The target is a bacterial PqqD family protein: MTGTLSLRSTVVAGEGQVSSDIGGEVAILDLKAGTYYGLEGIGARVWELIQQPRRVCEIRDALLEEYEVEPGRCERDLLALFRRMSDEGLVEIRN

The starting binder is a nanobody (VHH), numbered sequentially along its chain: QVQLVESGGGLVQPGRSLRLSCAASGYTVSDYEMAWYRQAPGKQRELVASIDTSSFRKYADSVKGRFTISRDNGKNTVYLQMNSLKPEDTAVYYCNVVELSYWGQGTQVTVSS

Here is the predicted structure of the unmutated complex.
């Protein structure tokens, strides 16, 4: 997946996991591998937004409206997060 | 020069808690994926928890819901909070800078009644 993720990509949570939101923290269990993941803060919000397919730039814009973050850092962190989630098989990326 | 120093291990009873610390020098912990591994006698070293540069956390199934990895950038330190400890958690715990394959010396955790 390296090199194909961009602001124009569409991302959606993959199938085969369950998640729950507990006080702004999200726990994700991959049902096949049994692996457990945790997200908090902006990452937890991102997980909520990708329960339906969304373009990365749309997610960035929503985060900039909701949080006081520097736009360039927001973009870099968002792309890094999606790359990690893709590497773990938690998301689908559509270009 | 990179240096990692683990601390906070000890002998505790089952059901108790410990907090391990990994103090880093020579690099900034927020720039790298940081991980805790453990190795029990006669067993292979296994991943316990990791935290990446975007604070995405991953945990082994055997510790889910009981252990939490965190990072304090002001102290350049990574922590492992270990709650509800069980005898099977007994091991030497190692801090690791994943991308650089740097390891600390380890800290012993022993859970025994």
């Amino acid at each position: 997946m390296t090199g194909t993720l961009s602001l124009r990509s569409t991302v959606v949570a993959g199938e085969g996991q369950v998640s729950s939101d507990i006080g702004g923290e999200v726990a994700i269990l991959d049902l096949k591998a049994g692996t457990y993941y945790g997200l908090e803060g902006i990452g937890a919000r991102v997980w909520e937004l990708i329960q339906q397919p969304r373009r990365v730039c749309e997610i960035r814009d929503a985060l900039l409206e909701e949080y006081e973050v520097e736009p360039g850092r927001c973009e870099r962190d968002l792309l890094a997060l999606f790359r990690r989630m893709s590497d773990e098989g938690l998301v689908e990326i559509r270009n | 020069q990179v240096q990692l120093v683990e601390s906070g291990g000890g002998l505790v009873q089952p059901g108790r808690s410990l907090r391990l610390s990994c103090a880093a020098s020579g690099y900034t912990v927020s720039d790298y994926e940081m991980a805790w591994y453990r190795q029990a006698p006669g067993k292979q070293r296994e991943l316990v928890a990791s935290i990446d540069t975007s604070s995405f956390r991953k945990y082994a199934d055997s510790v889910k819901g009981r252990f939490t990895i965190s990072r304090d950038n002001g102290k350049n330190t990574v922590y492992l909070q270990m709650n509800s400890l069980k005898p099977e958690d007994t091991a030497v715990y190692y801090c690791n800078v994943v991308e650089l394959s740097y390891w600390g010396q380890g800290t012993q955790v022993t859970v025994s009644s």

Every structure and binding effect described here is a computer prediction, not a measurement.

We begin in the binder's CDR2, with R to G at position 57 and Y to R at position 59. The variant ranks lower than the starting design, which stays the template for the next step. Neither molecule docks reliably, so there are no contacts from which to explain the difference.

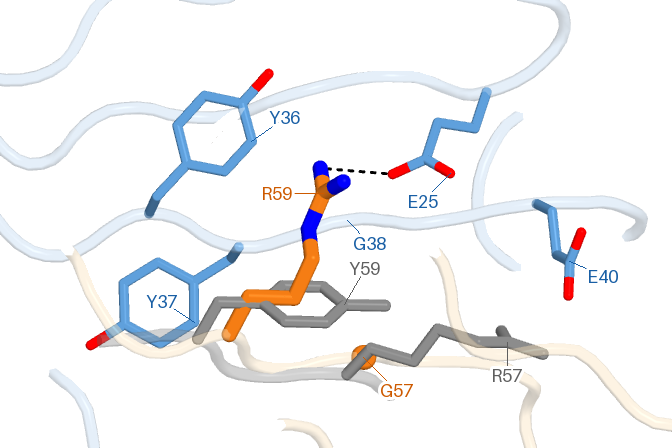
Binder R57G and Y59R near target Y36, G38 and E40, with old side chains in gray, new ones in orange and target residues in blue. The close-ups each come from a single predicted structure, whose polar contacts are dashed; the description keeps to bonds found in a majority of the models.

The next step pairs F to V at position 56 with R to Y at position 57, and it is inferior by the score. CDR2 gives up a ring at one position and trades a positive charge for a ring at its neighbor. With the binder's placement still uncertain, the cause stays open.

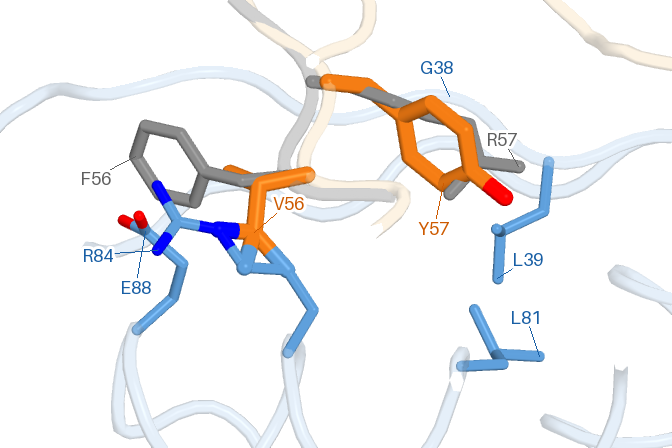
Binder F56V and R57Y near target L39, L81 and R84, with the old binder laid onto the new pose.

With F to I at position 56 and K to F at position 58, computed binding goes down. CDR2 again loses the ring of F56 along with a basic residue, but no dependable complex shows whether either loss matters.

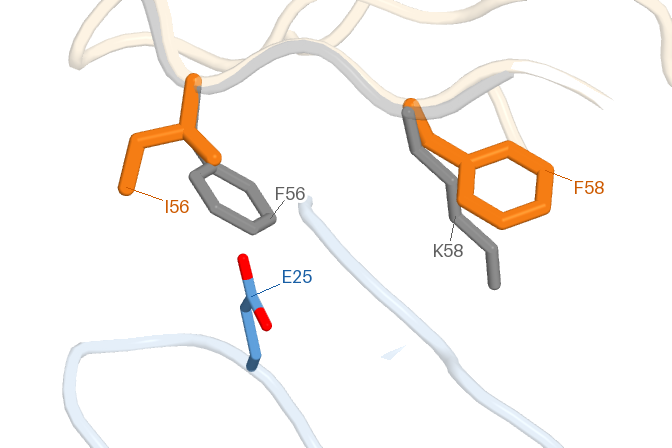
Binder F56I and K58F with target E25, the old binder overlaid on the new pose.

In CDR1, E to Q at position 33 ranks higher and becomes the template. The binder now takes a well-defined position, with Q33 hydrogen-bonded to R84 on a target helix. Glutamine keeps the reach of glutamate without its charge. One might expect an acid to suit an arginine better, but binder D52 also lies by R84, so the amide may relieve a crowding of negative charge.

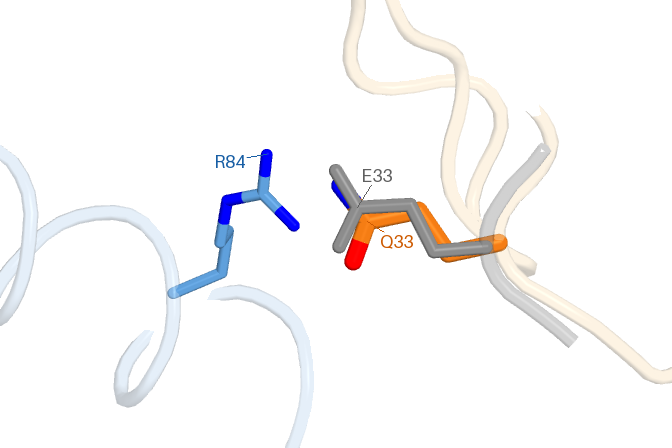
Binder E33Q beside target R84.

On that template come S to Q at position 50, F to L at position 56 and K to V at position 58. Computed binding goes down sharply. In the template, binder S50 only grazes target R84, but F56 nestles among target Y37, L39, L81, R84, M85, E88 and L90, between strand and helix. Binder K58 lies along target T35 and Y37 and forms a salt bridge with E88. The variant can no longer be placed reliably. Losing the ring and the charge pair is a plausible cause, though the substitutions cannot be separated.

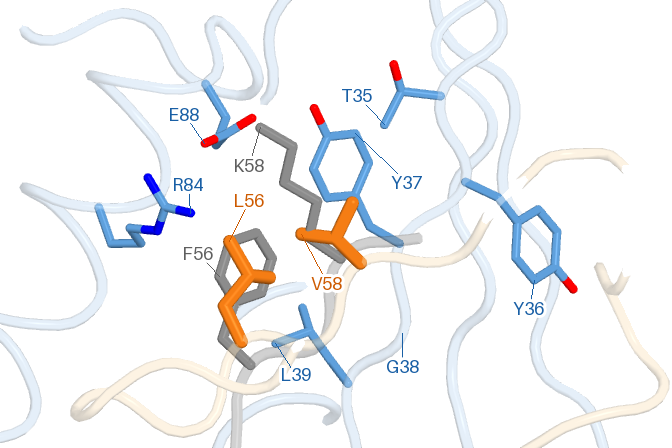
Binder F56L and K58V among target T35, Y37, L39, R84 and E88.

Next are S to L at position 54 and Y to F at position 59. This design is far superior by the score, and both substitutions are carried forward. Binder S54 touches target L81 and hydrogen-bonds to the backbone of D77; leucine gives up that bond and rests against I42, D77 and L81, while binder T53 picks up a hydrogen bond to D77. At position 59, either ring leans on target Y36 with the same backbone hydrogen bond. The gain therefore probably comes from leucine covering a hydrophobic patch that serine is too small and polar to fill.

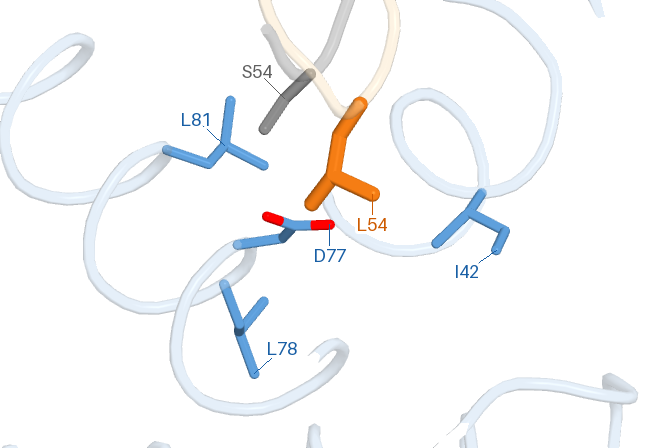
Binder S54L among target I42, D77, L78 and L81.

Combining R to I at position 57 with F to Y at position 59 leaves computed binding about level, and the template is unchanged. Isoleucine loses the arginine's salt bridge to target E40, yet still contacts G38 and E40 and keeps the backbone bond to G38. Nearby, binder L54 reaches target L78, and new backbone bonds join binder L54 to target G43 and binder S55 to target E40. The salt bridge seems either dispensable or offset by this closer fit.

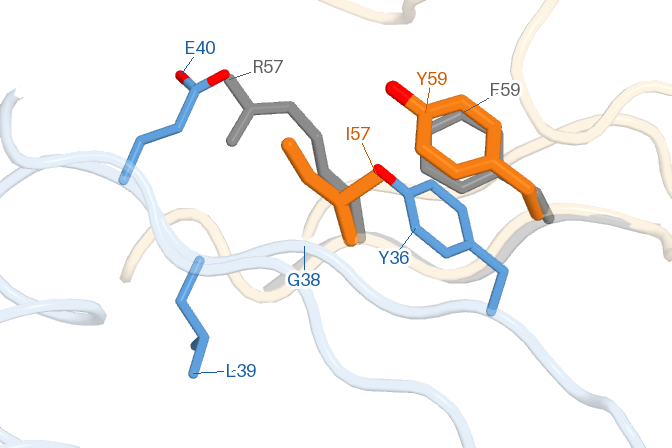
Binder R57I and F59Y along target Y36, G38, L39 and E40.

The variant with D to Q at position 52 and F to I at position 59 ranks about even with the template and is not kept. Binder D52 has a salt bridge to target R84, whereas Q52 merely brushes A80 and R84, and neighboring T53 now touches target D77 without a hydrogen bond. Binder I59 retains both the contact and the backbone bond with target Y36, suggesting that a ring is optional there. The contacts do not explain why the polar losses cost so little.

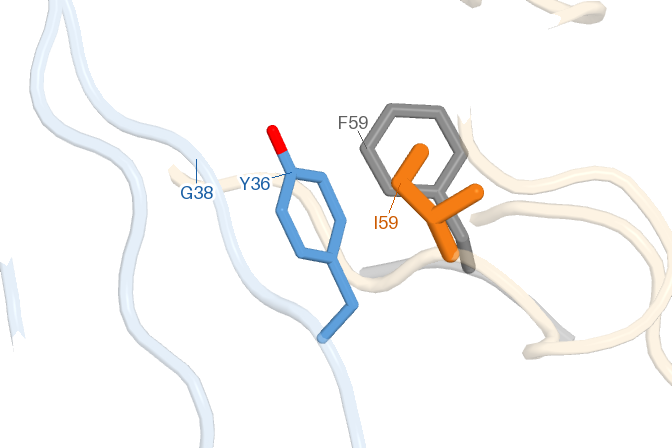
Binder F59I beside target Y36 and G38.

Putting in Q to Y at position 33 and T to H at position 53 gives a design that ranks lower. Binder Q33 lies against target R84, which the tyrosine hardly reaches. Histidine keeps the hydrogen bond to target D77 and adds contact with it, but binder L54 loses touch with target I42. The bulkier residues may nudge the loop out of its seat.

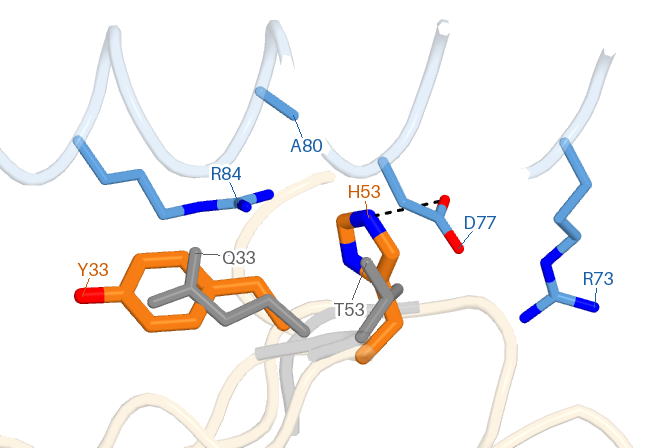
Binder T53H and Q33Y near target R73, D77, A80 and R84.

After L to I at position 54 and F to R at position 56, computed binding goes down steeply. In the template, binder L54 and F56 cover the hydrophobic surface running from target I42 through L81 to M85; the variant has no trustworthy docked position. Arginine would bring a charge into that greasy site, next to target R84, making it the likelier culprit, although the branching of isoleucine could contribute.

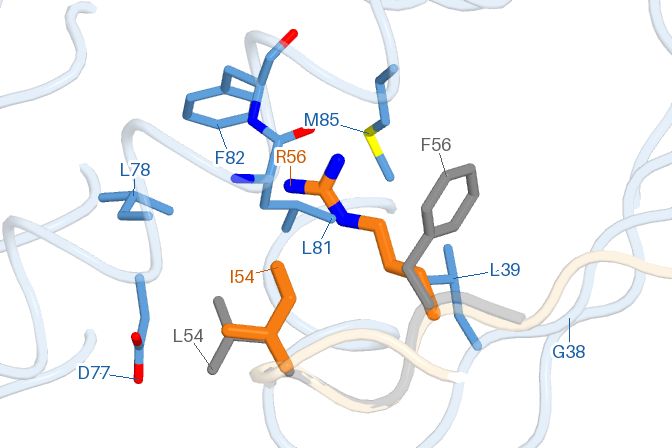
Binder F56R and L54I near target L39, L78, L81 and M85, with the variant laid onto the earlier design's pose.

The following step makes S to N at position 30 and R to M at position 57. It is superior by the score and takes over as the template. In CDR1, position 30 hydrogen-bonds through its backbone to target R73 with either residue. Methionine forfeits the salt bridge to target E40, but keeps the backbone bond to G38 and touches L39 as well as G38 and E40. As with isoleucine earlier, binder L54 reaches target L78, and backbone bonds form from binder L54 and S55 to target G43 and E40, respectively. The flexible, nonpolar methionine may fit this strand edge better, though N30 could share the credit.

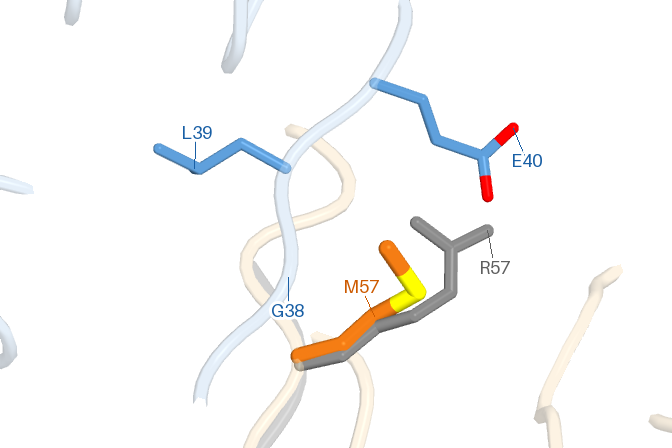
Binder R57M against target G38, L39 and E40.

Then come D to S at position 52, L to T at position 54 and F to Y at position 59, and the design ranks far lower. Serine loses the salt bridge to target R84. Threonine still meets target D77 and L81, but not I42 or L78, and the backbone bond to G43 is gone. Binder N30 and T53 also lose their hydrogen bonds, and Q33 its close fit against R84. Position 59 holds its contacts, and an earlier change at 52 is tolerated, so suspicion falls mainly on the shorter, more polar residue at 54.

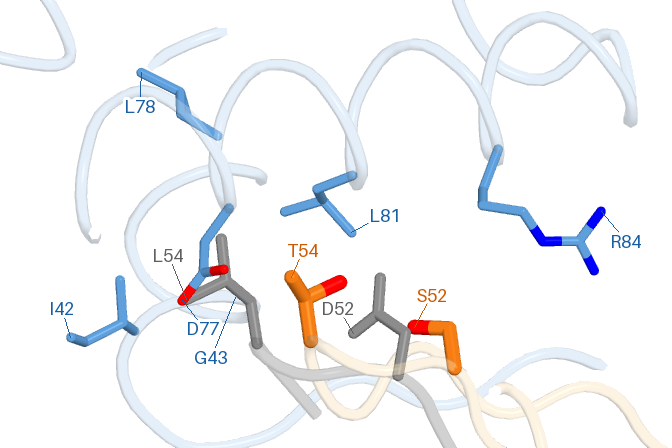
Binder L54T and D52S near target I42, G43, L78, L81 and R84.

The pairing of Q to Y at position 33 with F to L at position 56 is inferior by the score. Tyrosine touches target R84 but lacks the glutamine's hydrogen bond. Leucine stays among target Y37, L39, L81 and M85 while falling short of R84 and L90, and binder S55 lets go of target E40. Hydrophobicity alone may not replace the breadth of a phenyl ring, though either substitution could account for the drop.

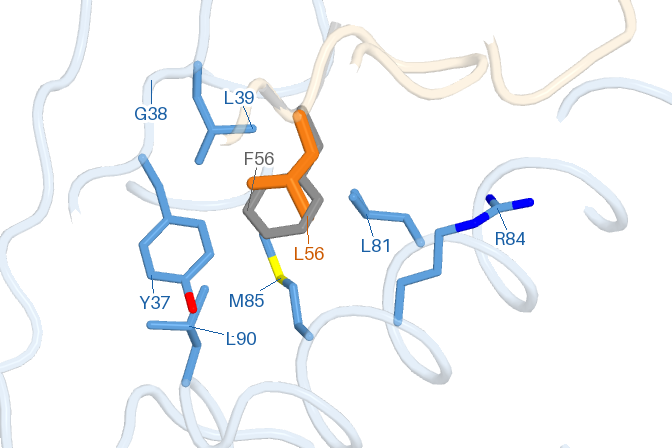
Binder F56L among target Y37, L39, L81, R84, M85 and L90.

In CDR3, L to F at position 100 makes no appreciable difference to computed binding and is not adopted. Neither side chain has a lasting contact with the target, so the larger one apparently has nothing to engage.

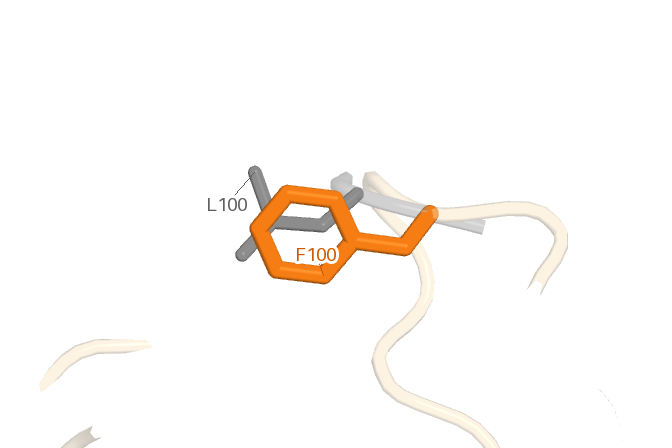
Binder L100F, with no target residue close enough to draw.

Another step combines Y to A at position 32, L to F at position 100 and S to D at position 101. Computed binding goes up, and all three enter the template. None of these CDR1 and CDR3 positions touches the target consistently, before or after, and binder E99 actually loses a salt bridge to target R84. The contacts do not explain the gain; an indirect effect on loop shape is one possibility.

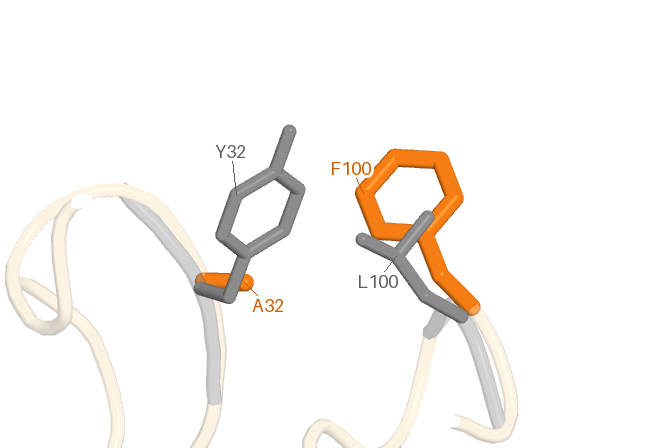
Binder Y32A and L100F, with no target residue near enough to show.

Back in CDR2, L to V at position 54, S to T at position 55 and F to L at position 59 give a design that is far inferior by the score. Binder T55 and L59 preserve their predecessors' contacts with target E40 and Y36. Valine, however, keeps only target D77 and L81, losing I42, L78 and the backbone bond to G43. Threonine shows the same pattern, which suggests that a short, beta-branched side chain lacks the reach for this site, whether polar or not.

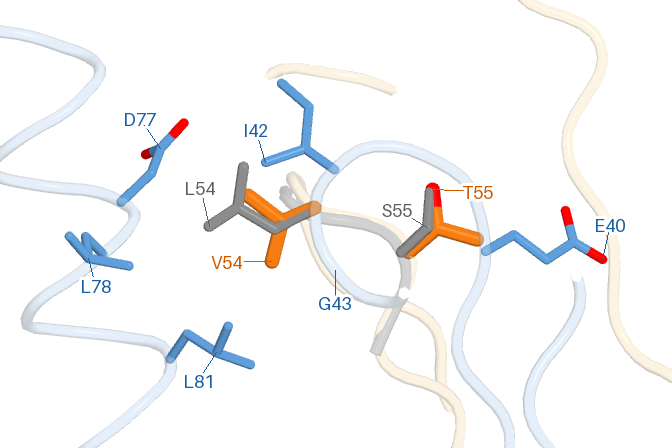
Binder L54V and S55T near target E40, I42, G43, L78 and L81.

With T to D at position 53 and L to M at position 54, the design ranks much lower. Binder T53 hydrogen-bonds to target D77, whereas aspartate sets a negative charge beside that acid, even as it gains a salt bridge to R84. Methionine keeps target I42, D77 and L81 but loses L78 and the bond to G43. Binder F56 gains contact with target E88, but the backbone bond from binder S55 to target E40 goes, as does the close fit of binder Q33 against R84. Repulsion and a looser loop probably both contribute.

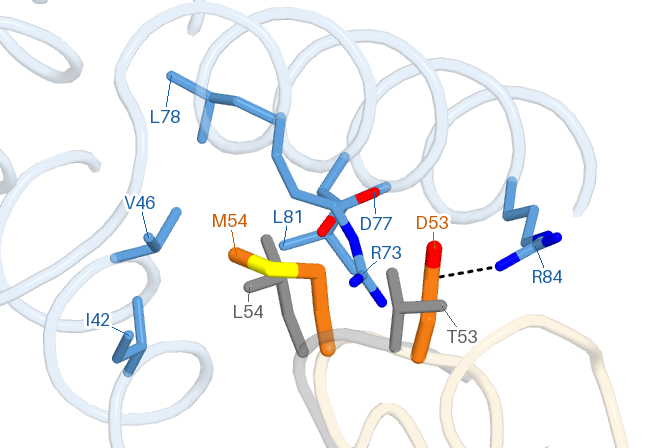
Binder L54M and T53D near target I42, D77, L78, L81 and R84.

For L to F at position 54 together with K to E at position 58, computed binding goes down by a wide margin. Phenylalanine keeps the leucine's contacts and extends to target V46, L63 and C74. Glutamate still touches target Y37, but turns the salt bridge with E88 into a meeting of like charges. The backbone bonds from binder S55 to target E40 and from binder F59 to target Y36 both disappear. Charge reversal is the obvious suspect, although the larger ring may also lever CDR2 off the strand.

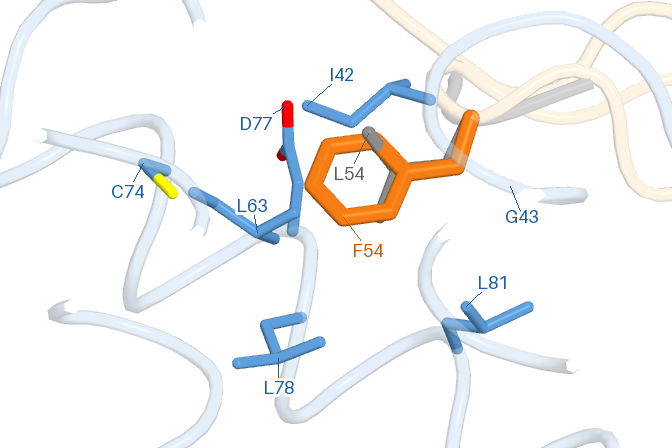
Binder L54F among target I42, L63, C74, D77, L78 and L81.

The best design overall is the template carrying N30, A32, Q33, L54, M57, F59, F100 and D101. It ranks far higher than the start and has a confidently predicted interface.

Its sequence is: QVQLVESGGGLVQPGRSLRLSCAASGYTVNDAQMAWYRQAPGKQRELVASIDTLSFMKFADSVKGRFTISRDNGKNTVYLQMNSLKPEDTAVYYCNVVEFDYWGQGTQVTVSS

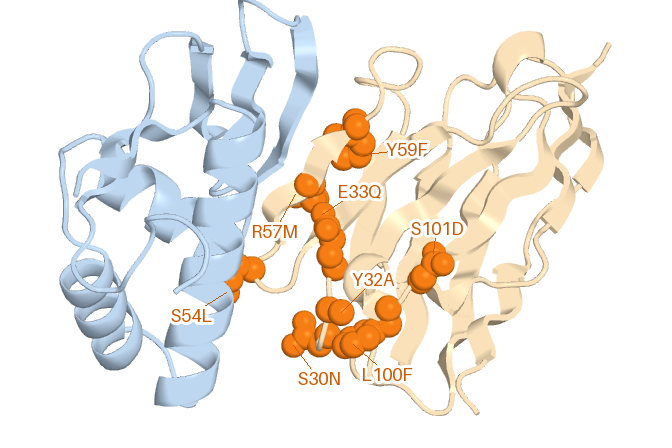
The whole final complex, with the target in pale blue, the binder in pale orange and side chains that differ from the start as orange spheres.

Against this target, the predictions favor a CDR2 that runs along the exposed strand and fills the hydrophobic surface beside it. The backbones of binder residues 54, 55, 57 and 59 pair with target G43, E40, G38 and Y36, respectively. Leucine is favored at 54, reaching target I42, L78 and L81, and phenylalanine at 56, among Y37, L39, L81, M85 and L90. Methionine suits 57, while 59 appears to accept an aromatic or aliphatic side chain against target Y36, which framework K64 of the binder also touches.

Around that core, the favored binder residues are polar partners: lysine at 58 for target E88, a small neutral hydrogen-bond donor at 53 for D77, and glutamine at 33 for R84. Binder D52 and D31 add salt bridges to target R84 and R73, though the former seems replaceable, and CDR3 offers little direct contact. The predictions argue against short or beta-branched residues at 54, smaller or charged ones at 56, and acids at 33, 53 or 58. Apart from glutamine over glutamate at 33, these preferences are inferred from substitutions made in combination.